Scientist: The target is a DUF35 domain-containing protein from Alphaproteobacteria: MPVPDATGPDQIFQRALTNGEIMLPRCDDCGAYHFFPRVLCPHCHGTAISWHPASGKGRVHTTTVVRQKPERGGDYNVCVVELEEGVRMMSRVEGIAPGDIVIDMAVTAFVGEAEGQPAVLFKPVEV

The starting antibody Fv is: VH: QITLKESGPTLVKPTQTLTLTCTFSGFSASKSKFGVSWIRQPPGKALEWLALILAKDYKRNNPSLKSRLTVTKDTSKNQVVLTMTNMDPVDTATYYCARRRARNGFAYWGQGTLVTVSS VL: DIQMTQSPSSLSTSVGDRVTITCRASQGIHKHLAWYQQKPGKAPKLLIYEASMLRSGVASRFSGSGSGTDFTFTISSLQPEDVATYFCQQSARQSITFGQGTKLEIK

Predicted complex (target, then binder):
Amino acid sequence: MPVPDATGPDQIFQRALTNGEIMLPRCDDCGAYHFFPRVLCPHCHGTAISWHPASGKGRVHTTTVVRQKPERGGDYNVCVVELEEGVRMMSRVEGIAPGDIVIDMAVTAFVGEAEGQPAVLFKPVEV
Amino acid sequence: QITLKESGPTLVKPTQTLTLTCTFSGFSASKSKFGVSWIRQPPGKALEWLALILAKDYKRNNPSLKSRLTVTKDTSKNQVVLTMTNMDPVDTATYYCARRRARNGFAYWGQGTLVTVSS
Amino acid sequence: DIQMTQSPSSLSTSVGDRVTITCRASQGIHKHLAWYQQKPGKAPKLLIYEASMLRSGVASRFSGSGSGTDFTFTISSLQPEDVATYFCQQSARQSITFGQGTKLEIK
Repeated sequence: MPVPDATGPDQIFQRALTNGEIMLPRCDDCGAYHFFPRVLCPHCHGTAISWHPASGKGRVHTTTVVRQKPERGGDYNVCVVELEEGVRMMSRVEGIAPGDIVIDMAVTAFVGEAEGQPAVLFKPVEV
Repeated sequence: QITLKESGPTLVKPTQTLTLTCTFSGFSASKSKFGVSWIRQPPGKALEWLALILAKDYKRNNPSLKSRLTVTKDTSKNQVVLTMTNMDPVDTATYYCARRRARNGFAYWGQGTLVTVSS
Repeated sequence: DIQMTQSPSSLSTSVGDRVTITCRASQGIHKHLAWYQQKPGKAPKLLIYEASMLRSGVASRFSGSGSGTDFTFTISSLQPEDVATYFCQQSARQSITFGQGTKLEIK
């Protein structure tokens, strides 16, 4: 269902994900991107925010393996990825063993599902 | 009509502190859309961005010169002031102030002032 | 930080010729790029912002294109008054960087 025109910034981000798009907020005053989406720029407190498609390029900033018994789904990763735009997202890297994910690994963003909802996920850059 | 003009000393000795003033008209330092940057250009070389100041006193200095630069504004006088410490001959350049609109670039520039640093 | 590399560094051509100058960013900058003209002893003049948007009052022979890392500035038919140095400027991050410039001359 479409969202009303007076939509908050989190709703704008989530609506874009539902359409398969990753959109990032940028302050038109200072030029910086930020995440989580907000009504005010966290850097300069300006209110002039515009939305731009993410390049999808990122690098693993931090990573950890959460150990879990096989009957509960086994080990999985939780990482913080820094996007080319300079923002950071907590997520995971798909298509690779959790233990093989390393800091500074190049990754590409895509829209997947987490907990039954659209989410930004990552995969290794193909060599 | 939007205008900006740089003023201050044209000759500075090494180790001294440079203070430049940008006086502007046609827009107000008190408005939410205010933004001014300082930019310099050594003779025959590329432009180098120095500092930015916005309406709500958000300030950003070029990281390579960060500790040397201070930028302030005086809303009542429509002025922005740049202070740069420990001047060196490599800092010889034409110094500009320019109106910053991040989305629209630097549409309005002062005429520039040449600052020479020599012993 | 994001480095901006222009090509060529200088160019000499004839009135009426098409001029192309390129600018490459070391990282993706979307369309957050501007082009300036600077004549000797003068402040820079903004020609194009957001990669392709012509500033009001700028001649239509000037144009820009590109996104991401590769950008092109074009003068469709060179005029005598276009002799100047041209440079690009990115504003995609919290810092601003300029290209080193391209000096344009007429043969």

Where do they meet?

Colleague: The heavy chain, HC, covers the target loops bearing Asp28, Asp29, Cys30, His43 and Cys44. The light chain, LC, meets target Arg26, Tyr33, His52, Glu84 and Glu85. Binder residues carry HC or LC, all others are the target's, and numbering is sequential along each chain. Every structure and effect on binding here comes from computation, not experiment.

Scientist: Each mutant builds on the best design so far, the parent. What does HC A102D + LC R93W do?

Colleague: It ranks worse. In the parent, HC Ala102 rests against Asp28, while LC Arg93 hydrogen-bonds to the Glu84 backbone and touches Glu85. The mutant has no reliable pose, so I can only infer that adding an acid and removing a base suits these acidic patches poorly.

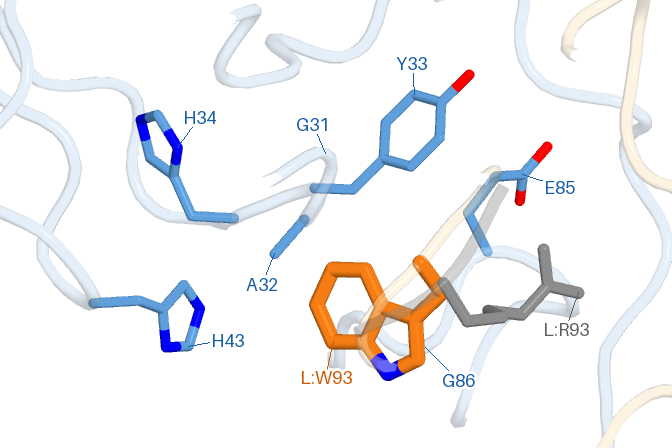
LC R93W, overlaid on the parent's pose near Tyr33 and Glu85, with the old side chain gray, the new orange and target residues blue. Dashes in these pictures mark polar contacts in a single prediction; some don't hold up in repeat predictions, and the text doesn't count them.

Scientist: And HC A102R + LC A92K?

Colleague: That is predicted to weaken binding. Both alanines sit close to the target, HC Ala102 at Asp28 and LC Ala92 by Arg26 and Tyr33. Long side chains may crowd these spots, though the mutant's placement is uncertain.

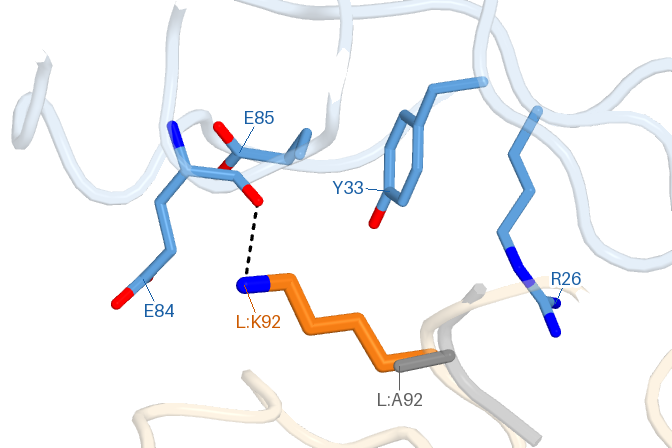
LC A92K beside target Arg26, Tyr33, Glu84 and Glu85.

Scientist: What about HC R103K?

Colleague: It is expected to enhance affinity and becomes the parent. Lysine still lies against Asp28 but trades arginine's salt bridge for a hydrogen bond between backbones. Nearby, HC Ala102 gives up packing against Asp28 and, like HC Arg100, bonds to the Asp29 backbone, while HC Arg101 forms a salt bridge with Asp29. The replacement seems to let the whole CDR-H3 loop fit better.

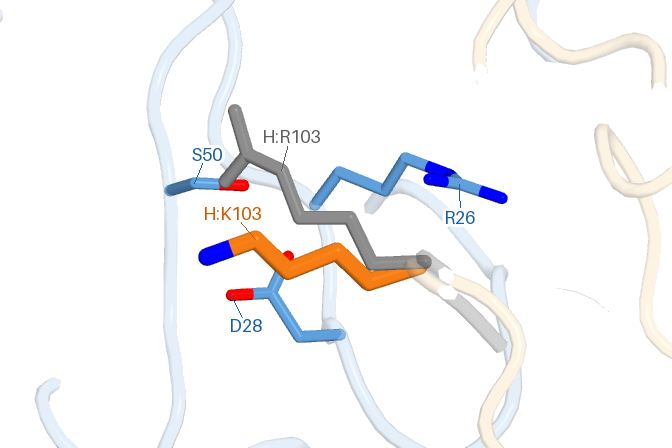
HC R103K with target Arg26, Asp28 and Ser50.

Scientist: How does HC K56R + HC R100Y fare?

Colleague: It is predicted to bind far better, and both replacements carry forward. HC Arg56 grazes Cys44, His45 and Gly46, where lysine brushed only His45. HC Tyr100 loses arginine's bond to Asp29. Meanwhile HC Ala102 settles against Cys30, and HC Leu54 leaves Cys44. These modest changes don't explain so large a gain, and neither replacement can take sole credit.

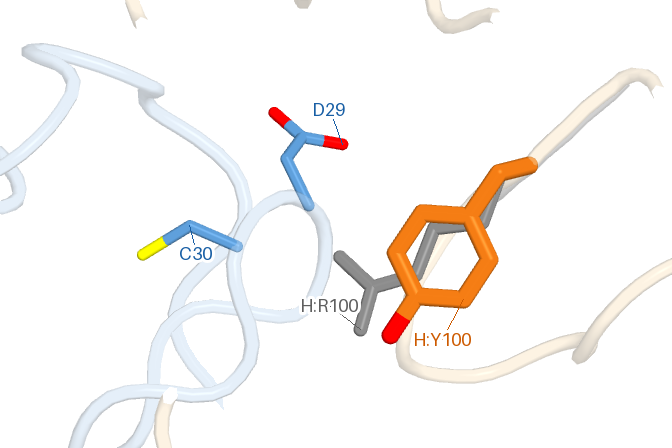
HC R100Y near target Asp29 and Cys30.

Scientist: What happens with HC R101V + LC S91Q?

Colleague: The pair is predicted to destabilize the complex. LC Gln91 keeps the backbone bond to Arg26, but HC Val101, short and uncharged, cannot maintain the Asp29 salt bridge. That loss is the likelier cause.

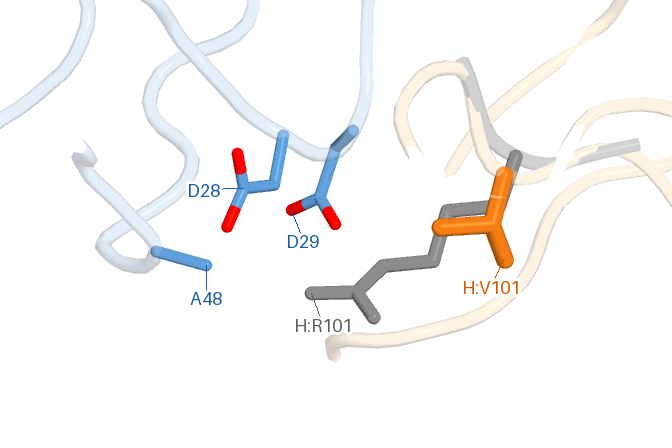
HC R101V with target Asp28, Asp29 and Ala48.

Scientist: And HC A107L + LC H32F?

Colleague: It ranks about the same, so the parent stays. HC position 107 makes no lasting contact either way. LC Phe32 still packs against Arg26 and His52, but lacks histidine's hydrogen bonds and its Tyr33 contact. A new bond from the LC Ala92 backbone to Arg26 may compensate.

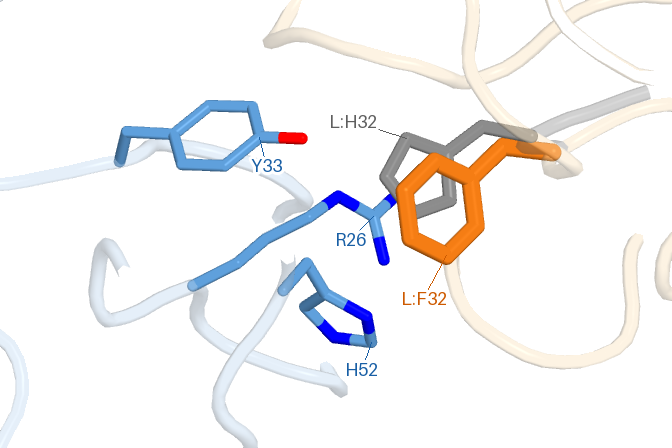
LC H32F among target Arg26, Tyr33 and His52.

Scientist: What of HC Y58M + HC A102I?

Colleague: It is expected to reduce affinity sharply. The parent's HC Tyr58 spreads its ring across Cys30, His43 and Cys44, and HC Ala102 pairs its backbone with those of Asp28 and Asp29. Losing the ring or wedging in a branched side chain could each hurt, but no dependable pose emerges to show how.

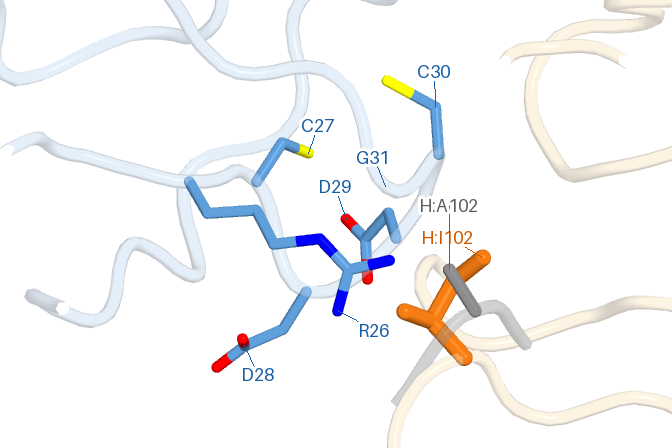
HC A102I beside the target stretch from Arg26 to Gly31.

Scientist: And LC S91N by itself?

Colleague: Predicted binding is essentially unchanged, and the replacement isn't kept. LC Arg93 gains packing against Glu84, while the bond to Arg26 persists. It comes from the backbone of LC position 91, which either residue supplies.

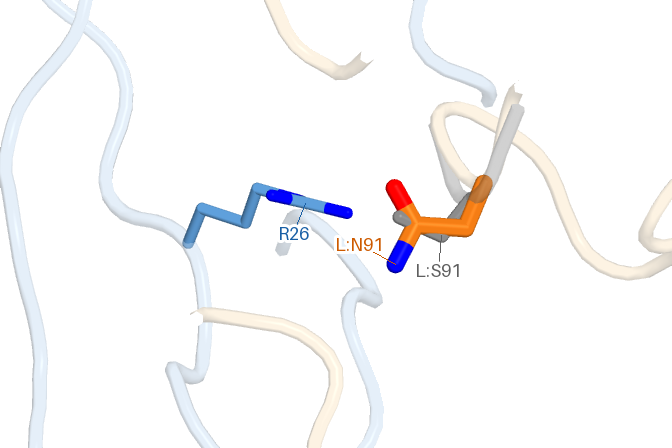
LC S91N next to target Arg26.

Scientist: How about HC L54D + LC A92D?

Colleague: This mutant is predicted to bind worse. HC Asp54 loses leucine's packing against Asp29 and Cys30, and brings negative charge toward an acidic loop. LC Asp92 gains a hydrogen bond and packing with Tyr33, but LC His32 loses both, so that looks like a mere exchange.

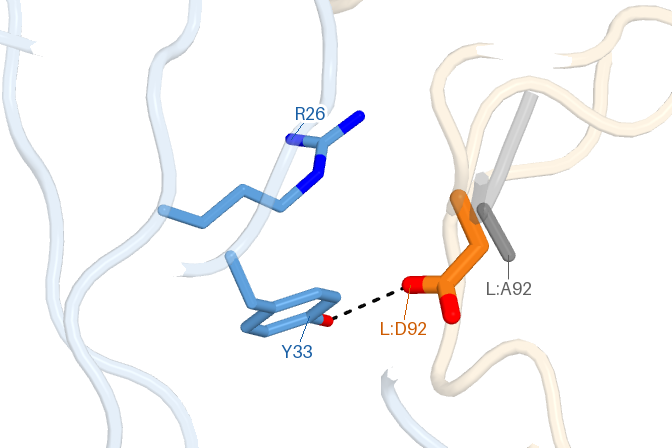
LC A92D with target Arg26 and Tyr33.

Scientist: What does HC L54I + HC Y58H give?

Colleague: It ranks worse. HC Ile54 holds Cys30 but loses Asp29, and the smaller ring of HC His58 only skims His43. New contacts, including a bond from HC Arg56 to His45, apparently don't repay the lost packing.

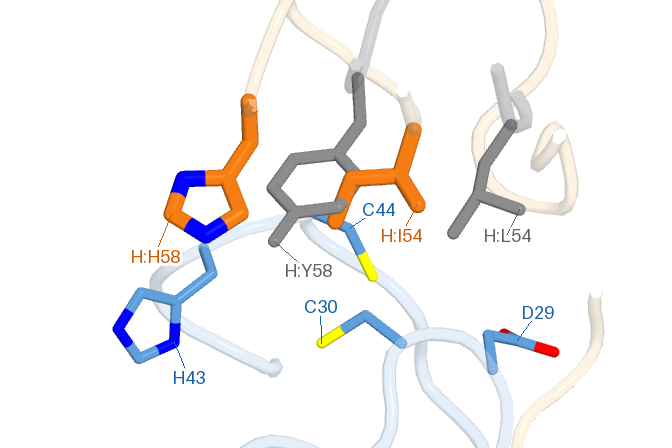
HC L54I + HC Y58H around target Asp29, Cys30, His43 and Cys44.

Scientist: And LC S91L + LC R93Q?

Colleague: Expected affinity hardly moves, and the parent stands. Even leucine preserves the backbone bond to Arg26. LC Gln93 drops the bond to Glu84, suggesting that it is dispensable, although a new one from HC Arg56 to the His45 backbone may mask a cost.

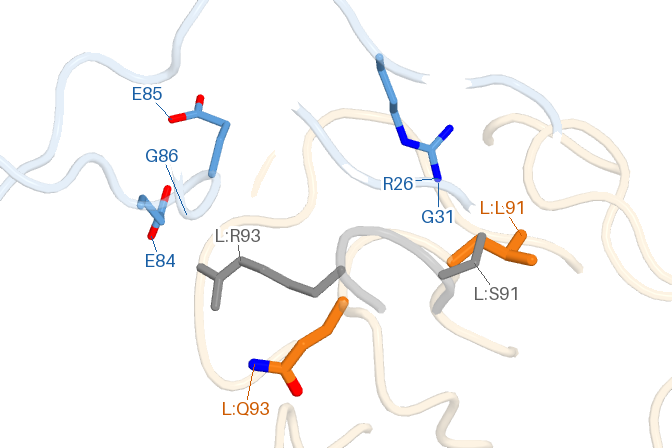
LC S91L + LC R93Q near target Arg26, Glu84 and Glu85.

Scientist: What about HC A102K alone?

Colleague: It is predicted to weaken binding greatly, and the mutant cannot be placed with confidence. Lysine might seem suited to Asp28 and Asp29, but alanine sits backbone to backbone with them and touches Cys30. I infer that there is too little room, which fits every larger residue tried here, whatever its charge.

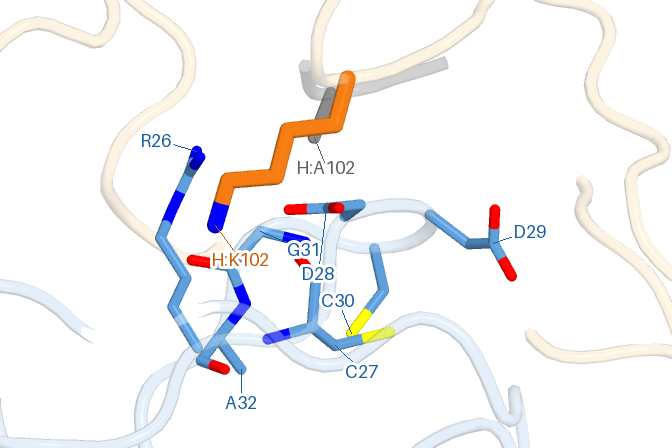
HC A102K, overlaid on the parent's pose, beside target Arg26 through Ala32.

Scientist: How does HC L54A + LC R93Q compare?

Colleague: It ranks far worse. HC Ala54 scarcely reaches Cys30, and the binder shifts: HC Tyr58 leaves Cys44, HC Ala102 leaves Cys30, and LC Gly28 loses its bond to Glu84, although LC Gln93 bonds to that glutamate. Since LC R93Q is tolerated in another pairing, I suspect the missing leucine.

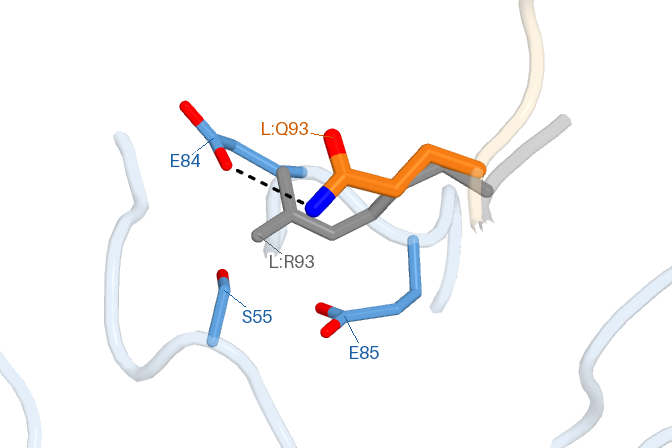
LC R93Q near target Ser55, Glu84 and Glu85, with the parent overlaid on the new pose.

Scientist: And HC R101K + LC A92L?

Colleague: The complex is predicted to be about as stable, so neither is adopted. HC Lys101 exchanges the salt bridge for packing against Asp28 and Asp29. Unlike valine, it stays long and positive, which may suffice. LC Leu92, like alanine, only brushes the target.

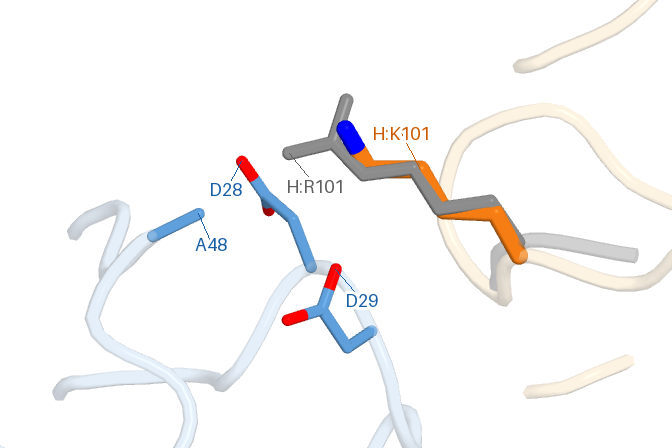
HC R101K with target Asp28, Asp29 and Ala48.

Scientist: What comes of HC Y58V + LC S91D?

Colleague: It is expected to reduce affinity. LC Asp91 adds a salt bridge to Arg26, but HC Val58 keeps only a faint touch on His43, and packing by HC Leu54 and HC Ala102 thins. Losing the broad ring probably outweighs the new charge pair.

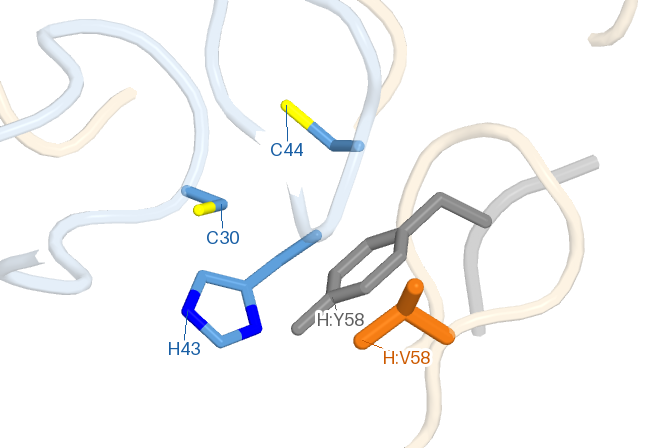
HC Y58V facing target Cys30, His43 and Cys44.

Scientist: And HC L54A + HC R56K?

Colleague: That is predicted to destabilize the complex. HC Lys56 lies more closely against Cys44 and His45 than arginine does, yet HC Tyr58, HC Ala102 and LC Gly28 lose the same contacts as in the other HC L54A mutant. The repetition suggests that leucine's bulk helps seat the binder.

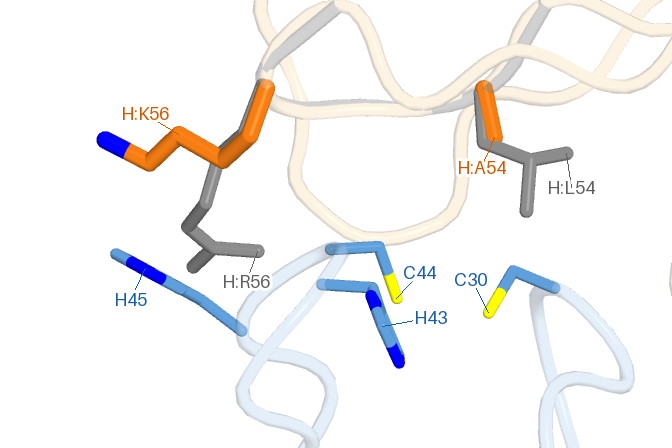
HC L54A + HC R56K near target Cys30, Cys44 and His45, with the parent overlaid on the new pose.

Scientist: What does HC K31S + LC S91N do?

Colleague: It is predicted to strengthen binding and becomes the parent. LC Asn91 keeps the backbone bond to Arg26, LC Arg93 gains packing against Glu84, and LC His30 loses it against Tyr33. Because LC S91N alone is neutral, HC K31S seems to matter, by itself or in combination. Neither residue at HC position 31 steadily touches the target, so the contacts leave the gain unexplained.

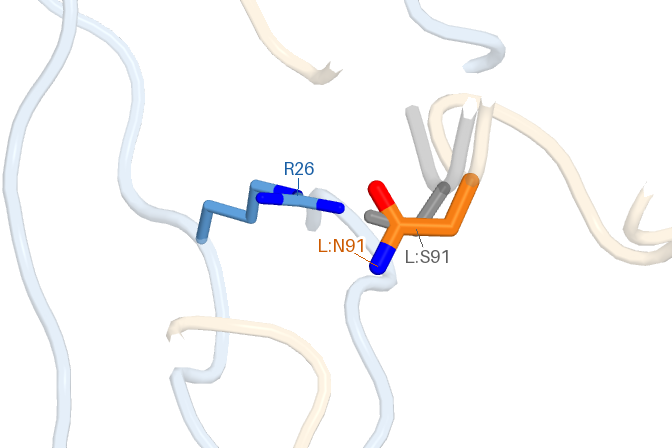
LC S91N beside target Arg26.

Scientist: Which design is best overall?

Colleague: That one, which is predicted to bind far better than the start. It carries HC K31S + HC K56R + HC R100Y + HC R103K + LC S91N: VH: QITLKESGPTLVKPTQTLTLTCTFSGFSASSSKFGVSWIRQPPGKALEWLALILARDYKRNNPSLKSRLTVTKDTSKNQVVLTMTNMDPVDTATYYCARYRAKNGFAYWGQGTLVTVSS VL: DIQMTQSPSSLSTSVGDRVTITCRASQGIHKHLAWYQQKPGKAPKLLIYEASMLRSGVASRFSGSGSGTDFTFTISSLQPEDVATYFCQQNARQSITFGQGTKLEIK

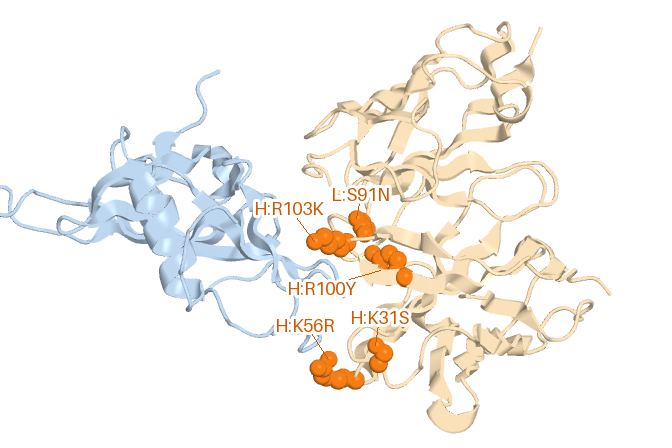
The final complex, with the target pale blue, the binder pale orange and side chains that differ from the start as orange spheres.

Scientist: So what does this target want from a binder?

Colleague: The predictions favor a CDR-H3 that lies backbone to backbone with Asp28 and Asp29, with small HC Ala102 between long, positive side chains. In the final model, HC Arg101 forms a salt bridge with Asp29, and HC Lys103 now forms one with Asp28. They also favor hydrophobic HC Leu54 on Cys30 and the broad ring of HC Tyr58 across Cys30, His43 and Cys44. HC Arg56 with HC Tyr100, and HC Ser31 with LC Asn91, are favored as pairs, for unclear reasons.

Across the site, LC His30 bonds to Pro53 and Glu85, and a ring at LC position 32 covers Arg26 and His52. LC position 91 holds Arg26 through its backbone and accepts varied side chains. The predictions argue against enlarging HC Ala102, shrinking HC Leu54 or HC Tyr58, or removing the charge at HC position 101, though only the first rests on an isolated replacement.